Client: The target is the PP4R3 EVH1-like domain-containing protein from Mesangiospermae.

Target sequence: MGAQEKSPSANNSMQRVKVYRLNDDGKWDDQGTGHVTVDYLQRSEELGLFVISEEDDETLLVHRISSDDIYRKQEDTIISWRDPEHATELALSFQETTGCSYIWQVLMPISFLLF

Starting nanobody: EVQLVESGGGVVQPGRSLRLSCAASGFKFGDANQHWVRQAPGKGLEWIGNILATGLILYNPSLKSLVTISRDDSTNTLYLQMNSLRAEDTAIYYCARIEFNERSGDFEAYWGKGTLVTVSS

The predicted pose of the binder on its target:
Amino acid sequence: MGAQEKSPSANNSMQRVKVYRLNDDGKWDDQGTGHVTVDYLQRSEELGLFVISEEDDETLLVHRISSDDIYRKQEDTIISWRDPEHATELALSFQETTGCSYIWQVLMPISFLLF
Amino acid sequence: EVQLVESGGGVVQPGRSLRLSCAASGFKFGDANQHWVRQAPGKGLEWIGNILATGLILYNPSLKSLVTISRDDSTNTLYLQMNSLRAEDTAIYYCARIEFNERSGDFEAYWGKGTLVTVSS
């Protein structure tokens, strides 16, 4: 545990997600737990959805937001879409409904209006 | 009721700067996700950027170096600063409040009437 910790209950828990990938058997494989953000991709000025692992600070997911993406929101806690680099689907399962709503409201207007 | 009124548009010369305003009523900015969007003649809508209730600001990457979004909560006014204007920036500029309604399962958008910016020598 580091010398500094962020306030643990509000911001960290709202952005906390499990990342799932749909496998060939039609089951969702747990890829890990982390925190999701929307930010700019490093080498381009494109927008992306990032999940950083809470266990080792490695990147679990980098997803480039595009108008070609079709996002689904399920059960107030799940956002899923087709992985454009693989013939499979990805899902974020949010710990809190407020976090899911926050990302949904950032993601959908951008994906719809970005031409 | 939610109302959004854009102002500050007009004819400007290329290379100049312009600041647009959006006067809002019927809601508090701390509760709202607001956007700037433009529509050039004969084109579709182009997202410029947003400012979310949390204070997060994101820009269309193609415009990021040319625009700045800000708000003044005391006057309930949203701003768009545009720099180094070019002829292709000629458009109707809209401010919008876009929210997801959990009960209906739909996004609800409230648009202003827009303000026309013409960049012409």

Consultant: Every structure and binding outcome here is a computed prediction, with no measurement behind it.

Client: With the nanobody numbered sequentially, what does tyrosine in place of Phe100 in CDR3 do?

Consultant: It gives a predicted gain, and this mutant becomes the parent sequence. Either ring rests against target Lys73, Trp104 and Gln105, with a backbone hydrogen bond to Gln105. The added hydroxyl may suit these partly polar surroundings, but no new contact explains the gain.

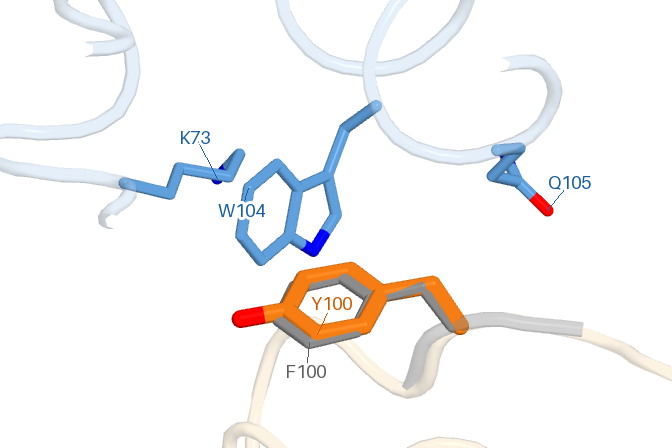
Tyrosine (orange) in place of binder Phe100 (gray), with target Lys73, Trp104 and Gln105 in blue. Dashes in these pictures mark polar contacts in a single prediction; the description keeps to bonds found in a majority of the models.

Client: What about proline in place of Ile98 and asparagine in place of Tyr100?

Consultant: That is a large predicted loss, leaving no reliable binding pose. Binder Ile98 only grazes target Pro109 and Leu113, whereas Tyr100 lays a whole ring against the target. Removing that ring or kinking CDR3 with proline could each be responsible.

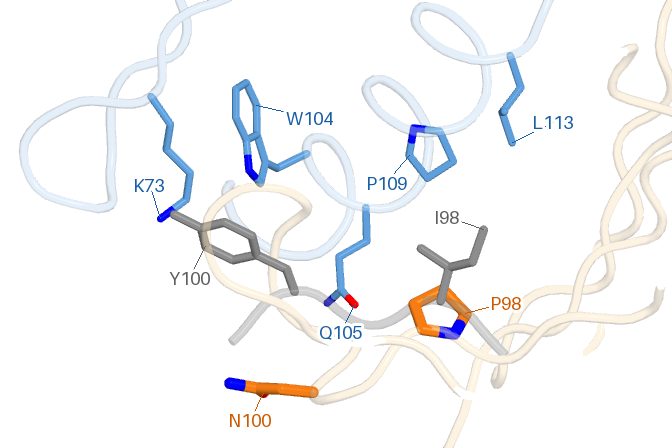
Proline and asparagine in place of binder Ile98 and Tyr100, overlaid on the parent pose near target Trp104, Gln105 and Pro109.

Client: And methionine in place of Leu58, in CDR2?

Consultant: It is computed to be strongly unfavorable. The leucine sits against Val38 and Tyr40 on a target strand, and the mutant cannot be placed with confidence. Both side chains are hydrophobic, so leucine's compact, branched shape probably matters.

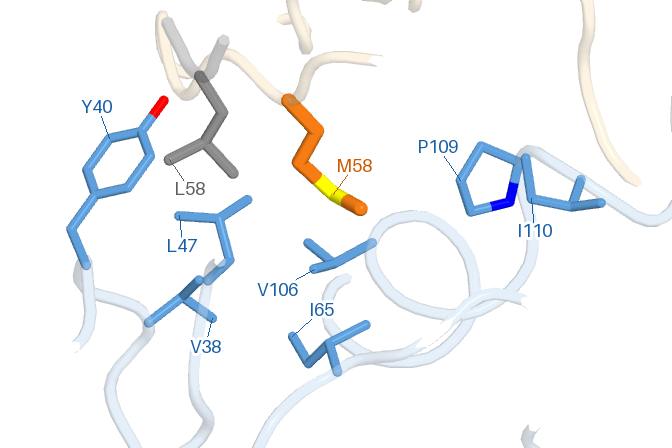
Methionine in place of binder Leu58, near target Val38, Tyr40 and Leu47.

Client: How does methionine in place of the neighboring Tyr59 fare?

Consultant: The result is a predicted loss. The backbone hydrogen bond to target Tyr40 survives, so the contacts do not explain it. Perhaps the tyrosine ring helps hold this part of CDR2 in shape.

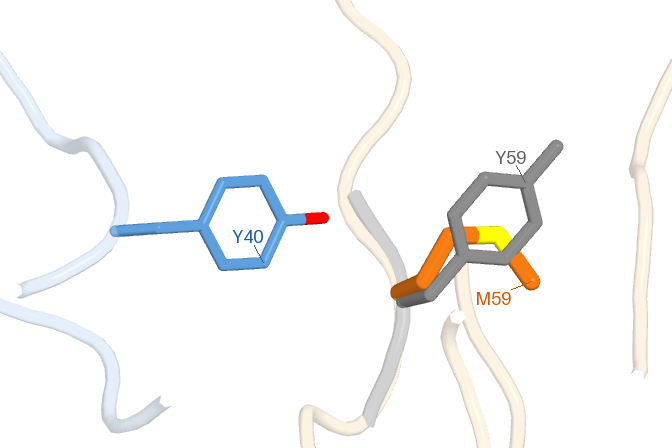
Methionine in place of binder Tyr59, beside target Tyr40.

Client: Suppose we have threonine in place of Tyr59 and phenylalanine in place of Tyr100.

Consultant: A large predicted loss follows, with no dependable pose. This mutant undoes the favorable replacement at binder position 100 and alters the residue whose backbone bonds to target Tyr40. The earlier single replacements suggest that both changes may contribute.

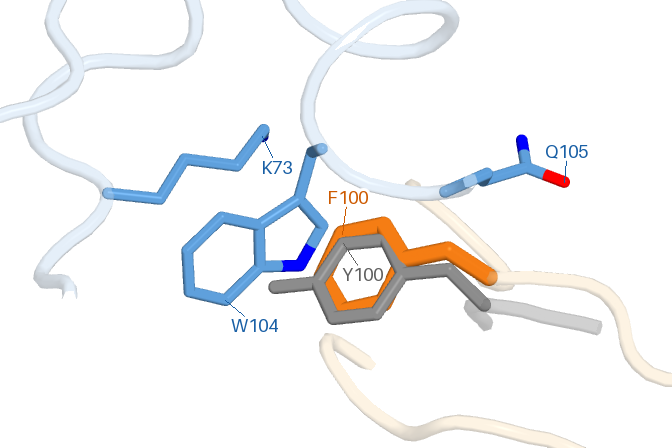
Phenylalanine in place of binder Tyr100, with target Lys73, Trp104 and Gln105.

Client: What happens with aspartate in place of Thr54 and phenylalanine in place of Ala109?

Consultant: The pair is computed to be favorable, and both join Tyr100 in the parent sequence. In CDR2, Asp54 keeps threonine's packing against target Tyr102 and adds a hydrogen bond to it, a natural role for a carboxylate. In CDR3, Phe109 reaches target Phe112, where alanine has no lasting contact. Binder Phe107 now meets Phe112 too, and binder Ile98 settles onto target Pro109. A fuller hydrophobic cluster and the new bond may both help, so neither replacement gets sole credit.

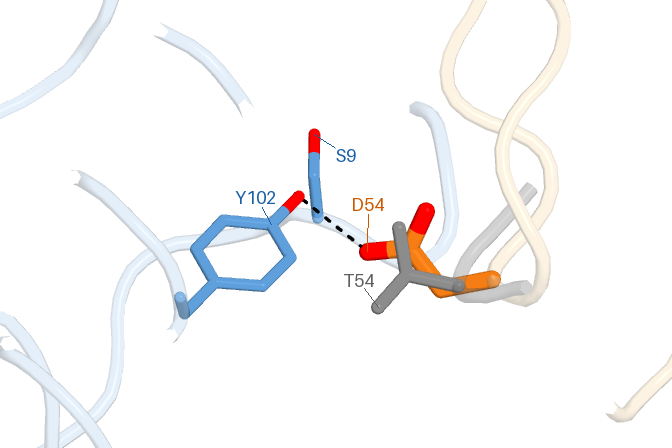
Aspartate in place of binder Thr54, with target Ser9 and Tyr102.

Client: What of isoleucine in place of Leu56 and histidine in place of Phe107?

Consultant: They bring a large predicted loss. Binder position 56 trades packing on target Val106 for a glancing touch on Tyr102. Binder Phe107 spans target Trp104, Gln105, Met108, Pro109 and Phe112; the smaller, more polar histidine loses the first two, though it hydrogen-bonds to Met108's backbone. Hydrogen bonds from binder Asn33 to target Gln105 and from binder Trp47 to target Leu113 also disappear. The new contacts apparently cannot compensate.

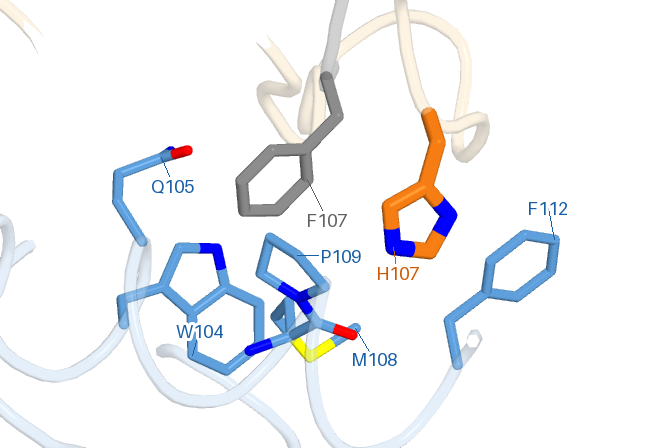
Histidine in place of binder Phe107, among target Trp104, Met108, Pro109 and Phe112.

Client: Does serine in place of Ala32 change anything?

Consultant: Predicted binding is about the same. Neither residue at this CDR1 position keeps in contact with the target, and the parent sequence retains alanine.

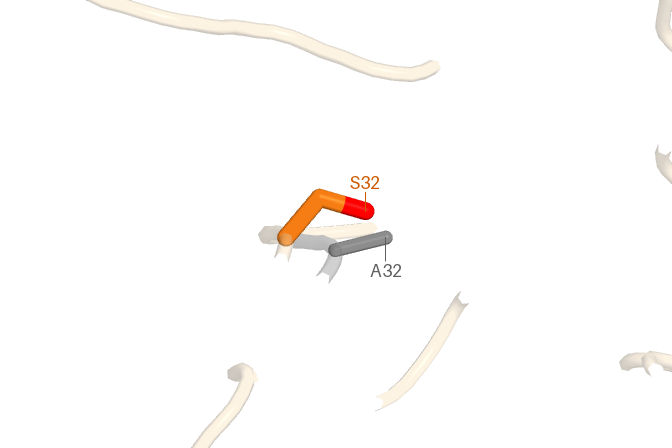
Serine in place of binder Ala32, with no target residue close enough to draw.

Client: How about glycine in place of Leu58 and aspartate in place of Glu102?

Consultant: This mutant is computed to be highly unfavorable, and its pose is uncertain. Glycine removes the side chain that meets target Val38 and Tyr40. Binder Glu102 forms a salt bridge with target Lys73 and a hydrogen bond with Ser101, which the shorter aspartate might struggle to reach. The two effects cannot be separated.

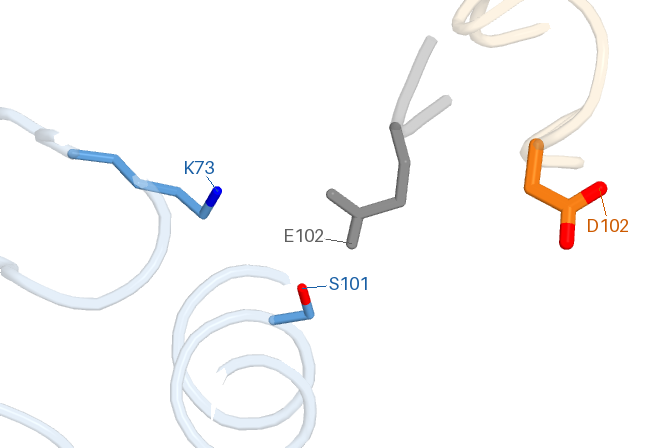
Aspartate in place of binder Glu102, overlaid on the parent pose beside target Lys73 and Ser101.

Client: And alanine in place of Leu52, with leucine in place of Phe107?

Consultant: The predicted loss is large. Binder Leu52 only brushes target Tyr102 and Val106, and alanine keeps just the first touch. Binder Leu107 contacts target Pro109, Phe112 and Leu113 but gives up Trp104, Gln105 and Met108. Binder Asn33 and Trp47 again lose their hydrogen bonds. A broad aromatic face may be needed at 107, although the alanine could share the blame.

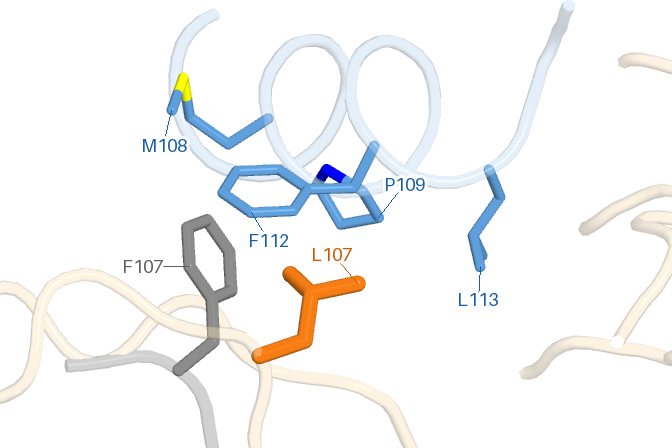
Leucine in place of binder Phe107, with the parent overlaid on the new pose near target Pro109, Phe112 and Leu113.

Client: What does proline in place of Phe107 do by itself?

Consultant: It causes a large predicted loss. Proline holds none of the ring's contacts, and the nanobody shifts, with its Trp47 leaving target Leu47 and Leu113 for Pro109. This suggests that Phe107 anchors the pose, though proline may also distort the loop.

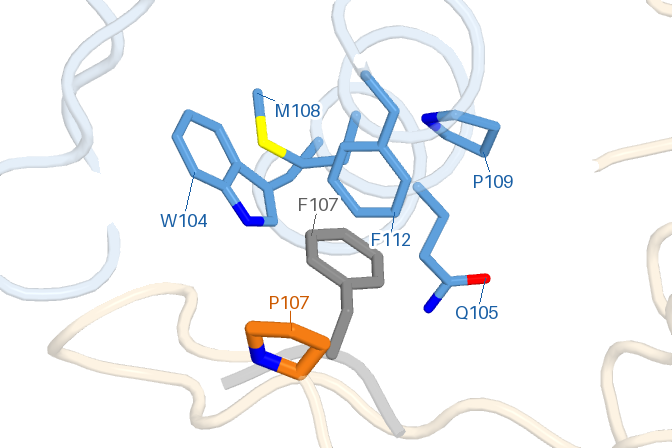
Proline in place of binder Phe107, with target Trp104, Met108, Pro109 and Phe112.

Client: What about threonine in place of Ser104?

Consultant: It is computed to be neutral, so the parent sequence stands. This CDR3 position has no persistent target contact with or without the extra methyl group.

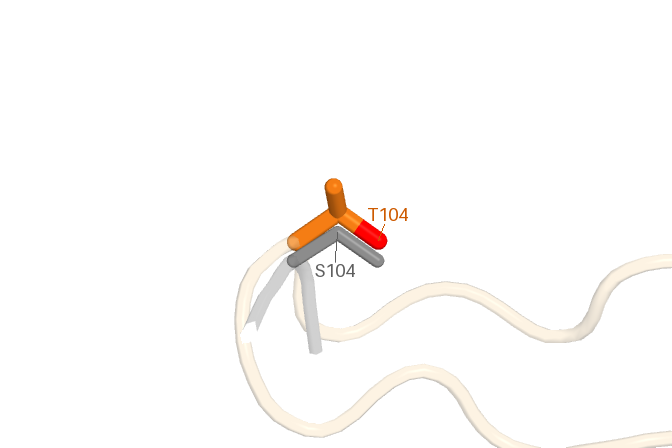
Threonine in place of binder Ser104, with no target residue in drawing range.

Client: Suppose phenylalanine goes in place of both Asp54 and Ile98.

Consultant: That combination is computed to be strongly unfavorable. Binder Phe54 touches target Met14 and Tyr102 but lacks aspartate's hydrogen bond, while binder Phe98 reaches target Leu113 as well as Pro109. Meanwhile, binder Leu58 loses target Tyr40, and binder Phe107 loses target Phe112. The added bulk seems to disturb the existing fit.

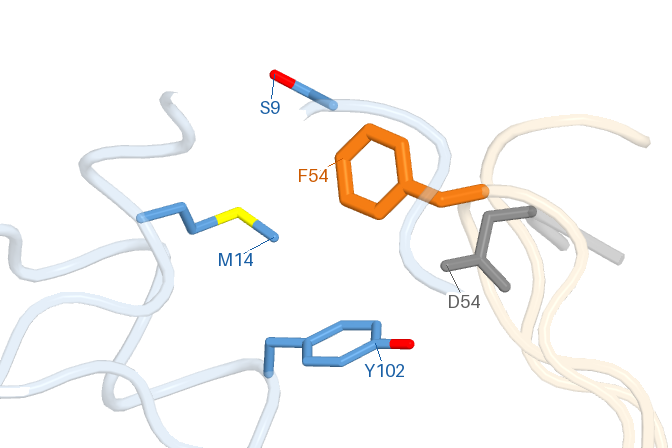
Phenylalanine in place of binder Asp54, near target Ser9, Met14 and Tyr102.

Client: How does aspartate in place of Asn101 fare?

Consultant: There is no appreciable predicted gain or loss, and asparagine stays. Neither residue steadily engages the target, which may be why the added charge is tolerated.

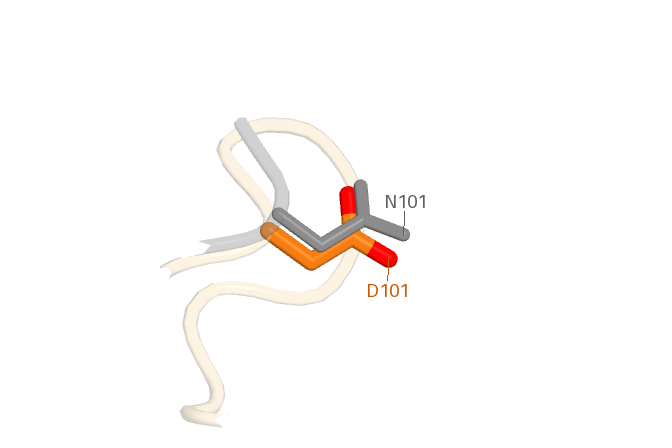
Aspartate in place of binder Asn101, with no target residue near enough to show.

Client: And aspartate in place of Glu99?

Consultant: The prediction is essentially unchanged, and the parent sequence keeps glutamate. The shorter side chain loses a faint touch on target Gln105, and the hydrogen bonds to Gln105 from binder Asn33 and the Tyr100 backbone also go. Those bonds may therefore contribute little.

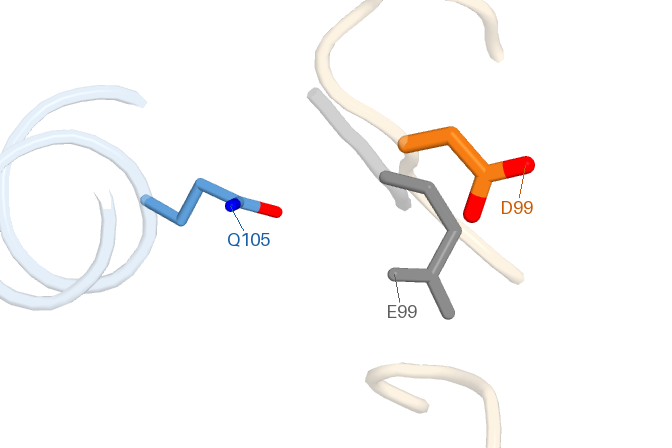
Aspartate in place of binder Glu99, beside target Gln105.

Client: What happens with phenylalanine in place of both Leu52 and Leu58?

Consultant: It is a large predicted loss, without a trustworthy pose. In the parent sequence, Leu52 lightly touches target Tyr102 and Val106, and Leu58 lies against target Val38 and Tyr40. The rings may be too bulky for these spaces, though neither replacement is isolated here.

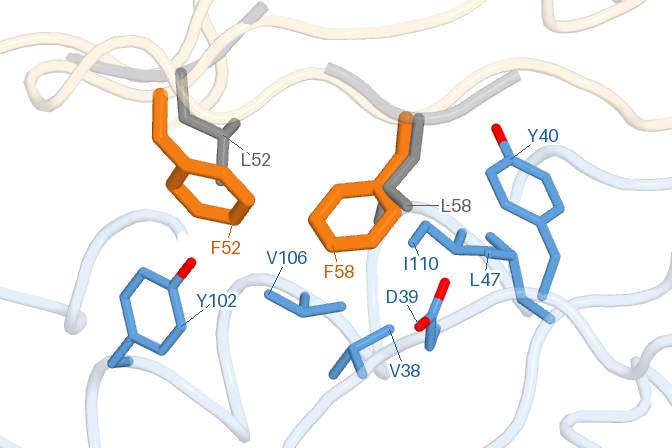
Phenylalanines in place of binder Leu52 and Leu58, near target Val38, Tyr40, Tyr102 and Val106.

Client: Which design comes out best overall?

Consultant: It has tyrosine in place of Phe100, aspartate in place of Thr54 and phenylalanine in place of Ala109. Together they give a large predicted gain over the start, with an interface modelled at moderate confidence.

Final nanobody: EVQLVESGGGVVQPGRSLRLSCAASGFKFGDANQHWVRQAPGKGLEWIGNILADGLILYNPSLKSLVTISRDDSTNTLYLQMNSLRAEDTAIYYCARIEYNERSGDFEFYWGKGTLVTVSS

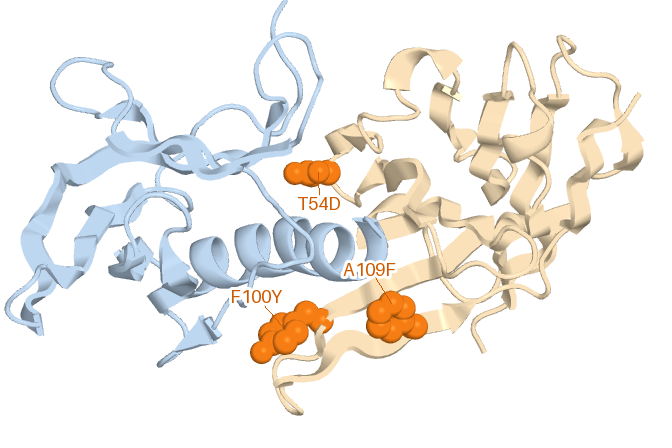
The final complex, with the target pale blue, the binder pale orange, and binder Asp54, Tyr100 and Phe109 as orange spheres.

Client: So what does this target want from a binder?

Consultant: The predictions favor aromatic cover along the target's helical stretch from Trp104 to Leu114. Binder Phe107 lies at the center, with Tyr100 against target Trp104 and Gln105, and Phe109 against target Phe112. The nanobody's framework adds Trp47, which meets target Leu47, Ile110, Leu113 and Leu114 and makes a backbone hydrogen bond with Leu113.

Beside target Val38 and Tyr40, they favor leucine at binder position 58 and tyrosine at 59; every mutant altering either is a predicted loss. Polar contacts come from binder Asp54 to target Tyr102, and from binder Glu102 to target Lys73 and Ser101, although neither position is varied alone.

The predictions argue against proline or smaller side chains at binder position 107, against reshaping Leu58, and against the paired phenylalanines at 52 and 58 or at 54 and 98. Conservative replacements at binder positions 32, 99, 101 and 104, which have little or no target contact, are expected to make little difference.